The target is the bleomycin resistance protein from Hyphomicrobiaceae.

Target sequence: MRMTATPDFPFMRAMPVLDCSDMAATIAFWRDKLGFDGATWGEPPTFAIMQRGTASIAFALMPKNKVAVSRNWAAYLYVKDVDVLYAEYEALGVELPHPPETRVYNCREFVVDDPDGHIIAFGQVLNPDPLGPGLGNRVGRDRKTAPP

Starting minibinder: SLNEELSKLEERFVKILEELAKNAKNEKERKLFEKAARRAKKGFKLVKKLNTEYMKKRLIQILRSIVNEIPEENRKELKELIEEVKKFLAEN

All structures and effects described here come from computation, not from experiment.

## Variant 1: position 55

Met55, in the binder's third helix, only grazes the target's Glu88. What does Met55Ala do?

Computed binding goes down sharply, and no reliable bound structure emerges. So faint a contact does not explain the loss, though methionine may help support the binder's own helices. The starting sequence remains the working design.

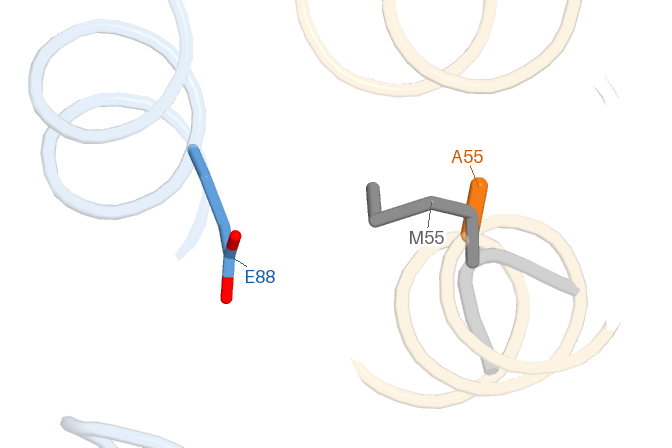
Met55Ala beside the target's Glu88, with the old side chain gray, the new one orange and target residues blue. In every panel, a dashed line is a polar contact in that particular model; the text counts only contacts that most of the models share.

## Variant 2: positions 42, 46 and 69

In the binder's second helix, Lys42 forms a salt bridge with the target's Glu90, and Leu46 rests against its Ala87 and Glu88. In the third, Glu69 pairs with the target's Lys33. How does Lys42Glu/Leu46Glu/Glu69Lys fare?

The predicted effect is strongly negative, with no dependable placement of the binder. Each edit would bring like charges together, so repulsion is plausible, though their shares are unknown. The edits are dropped.

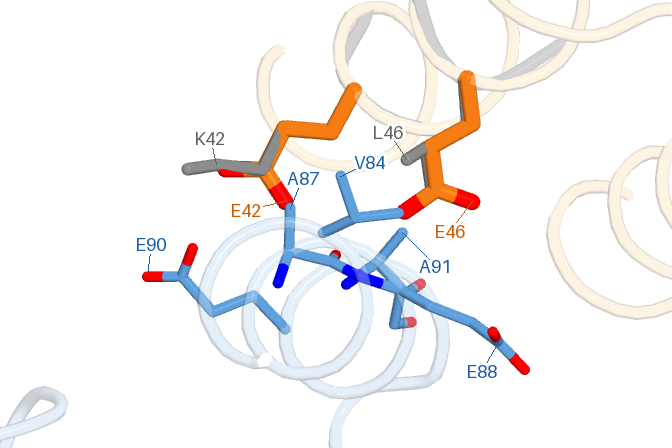
Lys42Glu and Leu46Glu overlaid on the earlier design's pose, near the target's Ala87, Glu88 and Glu90.

## Variant 3: position 58

The binder's Arg58, in the third helix, hydrogen-bonds to the backbone of the target's Asp32 and Lys33. It also lies against target residues Gly35, Glu88 and Leu92, forming a salt bridge with Glu88 despite the like-charged Arg52 nearby. What follows from Arg58Lys?

This edit is predicted to weaken binding greatly, leaving the bound arrangement uncertain. Lysine keeps the charge but lacks arginine's flat guanidinium group, which can donate hydrogen bonds in several directions. That geometry probably matters here, and Arg58 stays.

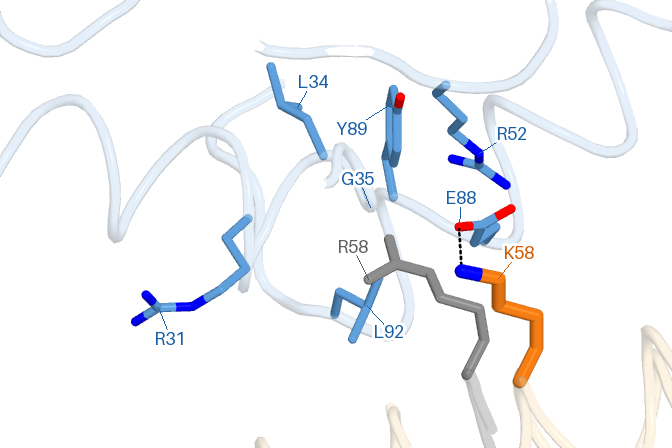
Arg58Lys among the target's Gly35, Arg52, Glu88 and Leu92.

## Variant 4: positions 42, 61 and 65

Binder residue Lys42 pairs with the target's Glu90, while Gln61 brushes its Arg31 and Leu92. The binder's Ser65 hydrogen-bonds to the target's Lys33 and Leu92 backbone. What is the effect of Lys42Arg/Gln61Glu/Ser65Asn?

Computed binding falls steeply, and the complex cannot be modelled with confidence. Asparagine may fit poorly where serine sat, but any of these modest substitutions could be responsible. None is kept.

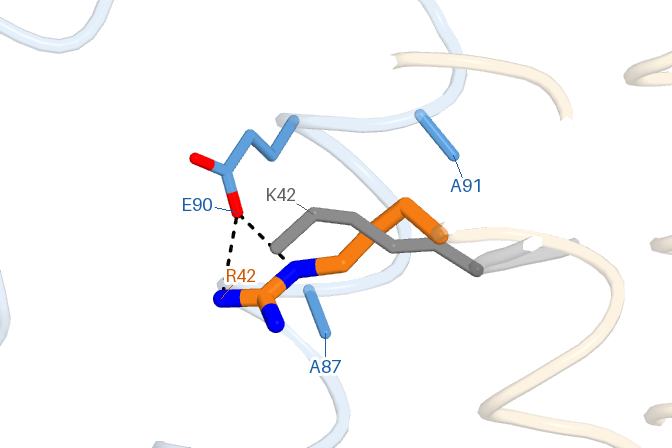
Lys42Arg beside the target's Ala87, Glu90 and Ala91.

## Variant 5: positions 46 and 65

The binder's Leu46 covers the target's Ala87 and Glu88, and Ser65 bonds to the target's Lys33 and Leu92. What happens with Leu46Tyr/Ser65Trp?

The pair is predicted to be highly damaging and yields no trustworthy pose. One or both aromatic rings may crowd the interface, and tryptophan also gives up serine's hydroxyl. The working design is unchanged.

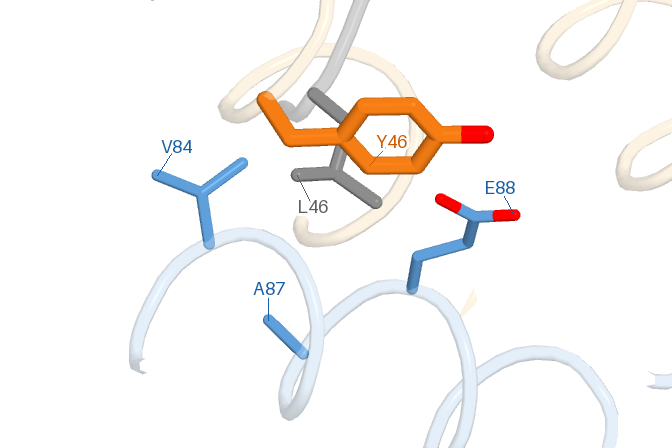
Leu46Tyr beside the target's Val84, Ala87 and Glu88.

## Variant 6: positions 53 and 54

At the start of the binder's third helix, Glu53 has no steady target contact. Tyr54 lies against the target's Arg52 and hydrogen-bonds to it and to the Gly35 backbone. How does Glu53Pro/Tyr54Glu compare?

Computed binding goes up. Glu54 replaces the tyrosine's contacts with a salt bridge to the target's Arg52, while Pro53 stays clear of the target. Charge pairing is a likely reason, but proline also suits the first turn of a helix and may contribute. This becomes the working design.

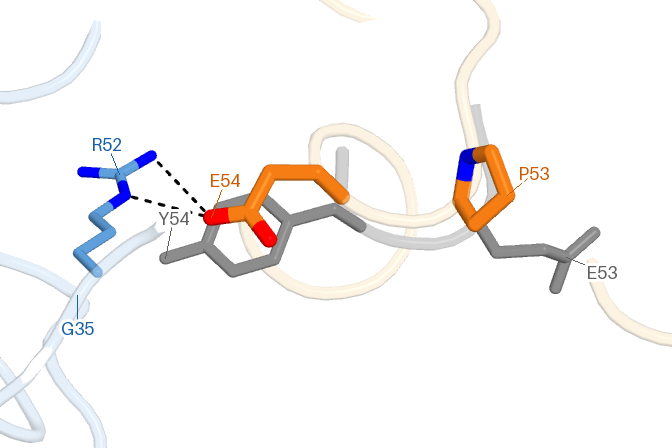
Tyr54Glu and Glu53Pro, with the target's Gly35 and Arg52.

## Variant 7: position 42

The binder's Lys42 still leans on the target's Glu90 and forms a salt bridge with it. What does Lys42Ile do?

The edit is predicted to strengthen binding. Ile42 sits against the target's Ala87, Glu90 and Ala91. The small alanines leave a nonpolar patch on that helix, and covering it appears to be worth more than an exposed salt bridge. Ile42 joins the working design.

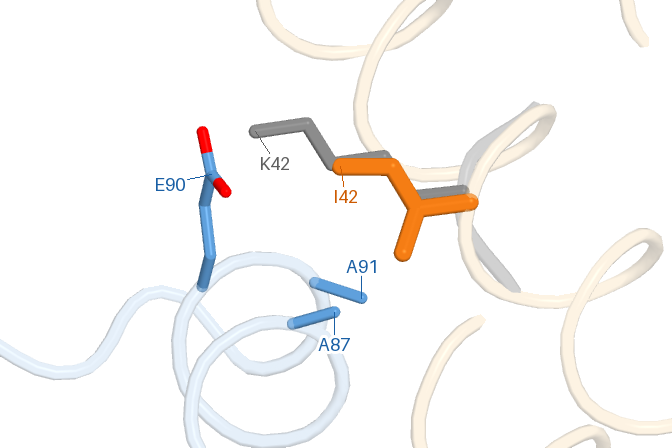
Lys42Ile beside the target's Ala87, Glu90 and Ala91.

## Variant 8: positions 42, 52 and 55

Binder residue Ile42 covers that patch, Thr52 sits in a loop without steady target contact, and Met55 skims the target's Glu88. What comes of Ile42Lys/Thr52Ser/Met55Arg?

The predicted effect is negative. Lys42 regains the bridge to the target's Glu90 but leaves the alanines, and the binder's Leu46 loses the target's Ala87. Ser52 makes no steady contact, and Arg55 only grazes the target's Val84. Lost nonpolar packing fits the previous result, although the other edits may share the blame. The variant is set aside.

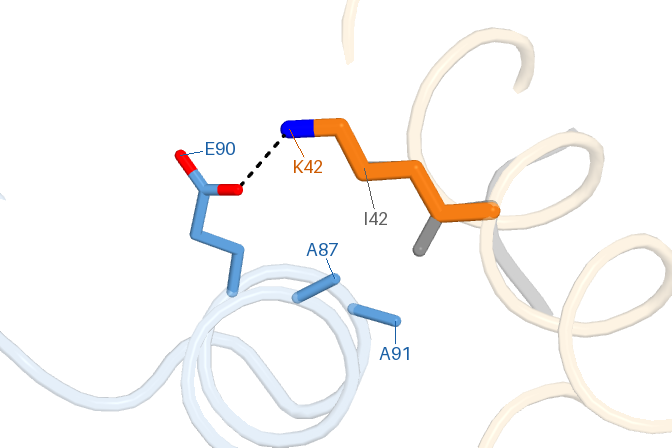
Ile42Lys beside the target's Ala87, Glu90 and Ala91.

## Variant 9: positions 42 and 58

The binder's Ile42 lies on the target's alanine patch, and Arg58 links the target's Asp32 and Lys33 backbone with its Glu88. How does Ile42Tyr/Arg58Pro fare?

Computed binding drops heavily, with no convincing bound structure. Proline cannot supply arginine's hydrogen bonds and tends to disrupt a helix. That could suffice, so tyrosine's part is unclear. Neither edit is retained.

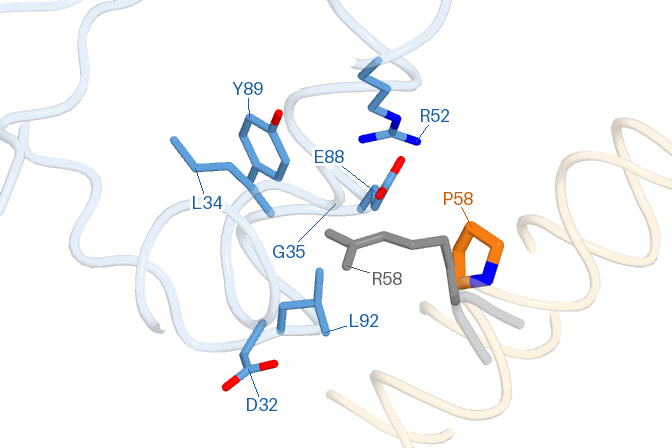
Arg58Pro among the target's Asp32, Gly35, Arg52, Glu88 and Leu92.

## Variant 10: positions 42 and 49

Along the binder's second helix, Ile42 meets the target's Ala87, Glu90 and Ala91, while Lys49 just reaches its Val84. What is the effect of Ile42Tyr/Lys49Tyr?

These edits are predicted to weaken binding severely, and the binder's position becomes uncertain. Tyrosine may be too bulky at 42, but it is never tried alone. The working design stands.

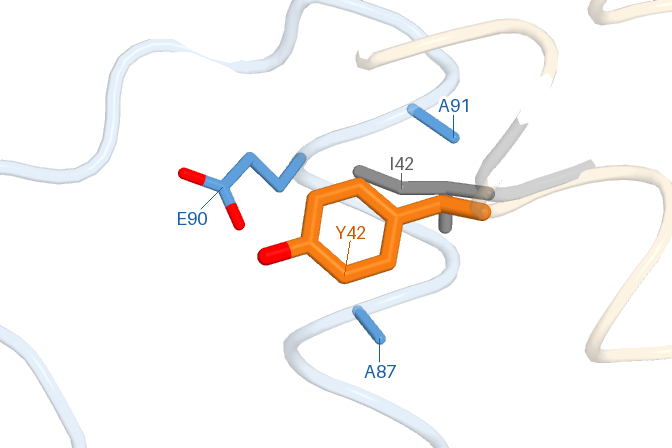
Ile42Tyr beside the target's Ala87, Glu90 and Ala91.

## Variant 11: positions 16, 38 and 88

Ile16, Arg38 and Phe88, in the binder's first, second and fourth helices, have no steady contact with the target. What follows from Ile16Thr/Arg38His/Phe88Ala?

The combination is predicted to be advantageous. His38 gains a hydrogen bond to the target's Glu90, which has lacked a polar partner since Lys42 was replaced. Thr16 and Ala88 stay off the interface. The new bond may explain the gain, though effects on the binder's fold cannot be excluded. All three edits enter the working design.

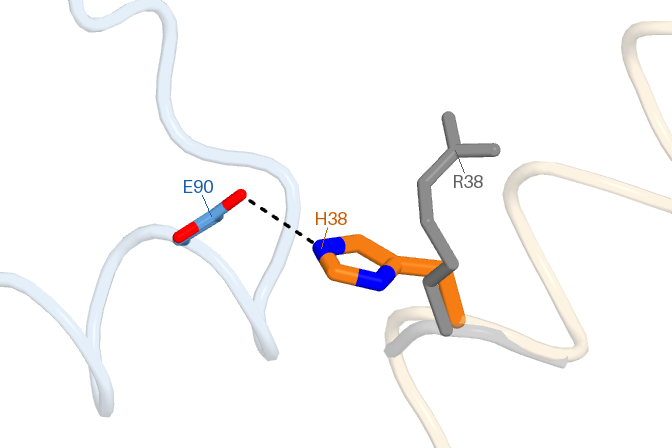
Arg38His beside the target's Glu90.

## Variant 12: positions 34 and 36

Neither Glu34 nor Ala36, in the binder's second helix, touches the target consistently. What does Glu34Leu/Ala36Gly do?

Computed binding is essentially unchanged. The new residues also lack steady target contacts, which probably explains the indifference. With no gain, they are not carried forward.

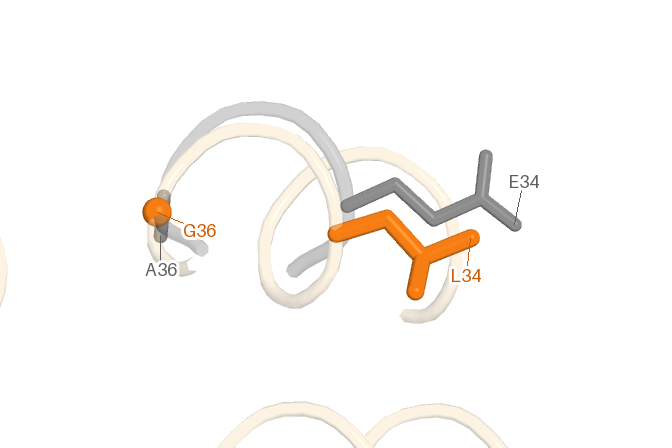
Glu34Leu and Ala36Gly, with no target residue close enough to draw.

## Variant 13: positions 39, 42 and 62

The binder's Arg39, near the target's like-charged Lys33, rests on the target's Ala91 and hydrogen-bonds to the backbone of Ala91 and Leu92. The binder's Ile62 lies against those same two residues, and Ile42 covers the alanine patch. What happens with Arg39Trp/Ile42Val/Ile62Arg?

The predicted effect is heavily negative, and no reliable pose is found. Tryptophan could disrupt the backbone bonds, valine offers less surface, and arginine puts charge on a nonpolar site. These possible causes cannot be separated, and the variant is dropped.

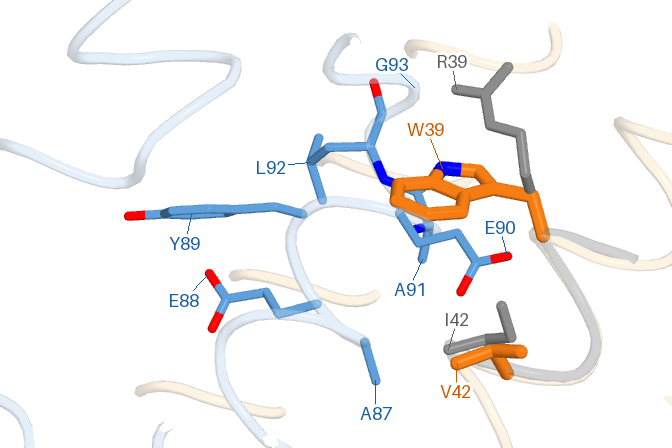
Arg39Trp and Ile42Val overlaid on the earlier design's pose, along target residues Ala87 to Gly93.

## Variant 14: position 47

Val47, in the binder's second helix, makes no steady target contact. How does Val47Ala compare?

The edit is predicted to be tolerated, with about the same computed binding. Ala47 is likewise off the interface, yet the binder's Lys57 loses its salt bridge to the target's Asp37. That bridge may therefore contribute little. The working design keeps Val47.

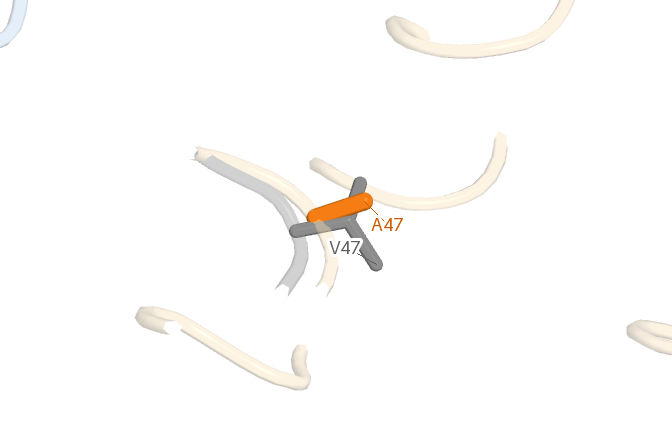
Val47Ala, with no target residue near enough to draw.

## Variant 15: positions 39, 58 and 65

The binder's Arg39 and Arg58 both hydrogen-bond to target backbone, and Ser65 bonds to the target's Lys33. What comes of Arg39Asn/Arg58Lys/Ser65Met?

Computed binding goes far down, leaving the pose in doubt. Arg58Lys alone already caused a large predicted loss, so little can be inferred about the other edits. None is adopted.

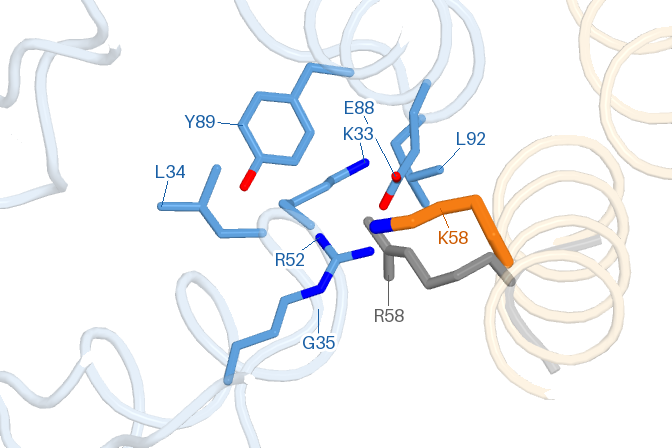
Arg58Lys overlaid on the earlier design's pose, among the target's Lys33, Gly35, Arg52, Glu88 and Leu92.

## Variant 16: positions 39, 61 and 69

Binder residue Arg39 bonds to the backbone of the target's Ala91 and Leu92, Gln61 brushes the target's Arg31 and Leu92, and Glu69 pairs with its Lys33. What is the effect of Arg39Gln/Gln61Tyr/Glu69Val?

The variant is predicted to be very damaging. Gln39 keeps its contacts with the target's Ala91 but loses the bond to Leu92. Tyr61 settles against the target's Asp32, Val69 has no steady partner, and the binder's Arg58 no longer rests on the target's Leu92. The added ring contact apparently cannot offset these losses, and the edits are discarded.

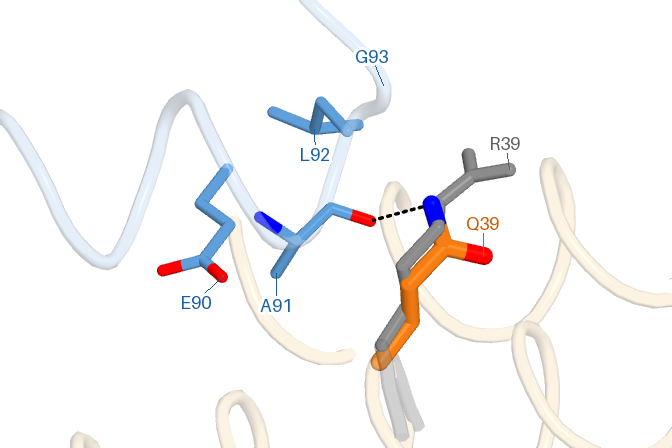
Arg39Gln beside the target's Glu90, Ala91, Leu92 and Gly93.

## What this target wants

The best design is variant 11, carrying Ile16Thr/Arg38His/Lys42Ile/Glu53Pro/Tyr54Glu/Phe88Ala. Its interface is confidently modelled, and its predicted binding is far better than that of the start.

Final minibinder: SLNEELSKLEERFVKTLEELAKNAKNEKERKLFEKAAHRAKIGFKLVKKLNTPEMKKRLIQILRSIVNEIPEENRKELKELIEEVKKALAEN

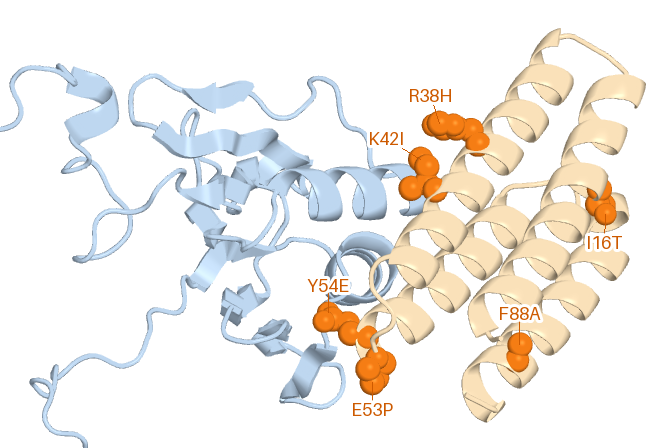
The final complex, with the target pale blue, the binder pale orange and side chains that differ from the start as orange spheres.

The predictions favor medium-sized aliphatic side chains against the target helix bearing Ala87, Ala91 and Leu92. The binder supplies these at 42, 46 and 62, with the clearest evidence for isoleucine at 42. They also favor arginine at binder position 58, where even lysine is a poor substitute, and methionine over alanine at 55, for reasons the contacts leave open.

Around this core, the favored design matches polar groups to the target: Glu54 to its Arg52, His38 to its Glu90, Ser65 and Glu69 to its Lys33, and Arg39 to the backbone of its Ala91 and Leu92. These positions were changed only in combination, so their individual value is less certain. The bridge from the binder's Lys57 to the target's Asp37 appears dispensable.

The predictions argue against replacing the binder's Arg58, shrinking Met55 or putting charge on the nonpolar patch. More tentatively, they disfavor facing the target with like charges or placing bulky aromatic rings at binder positions 39, 42, 46 and 65.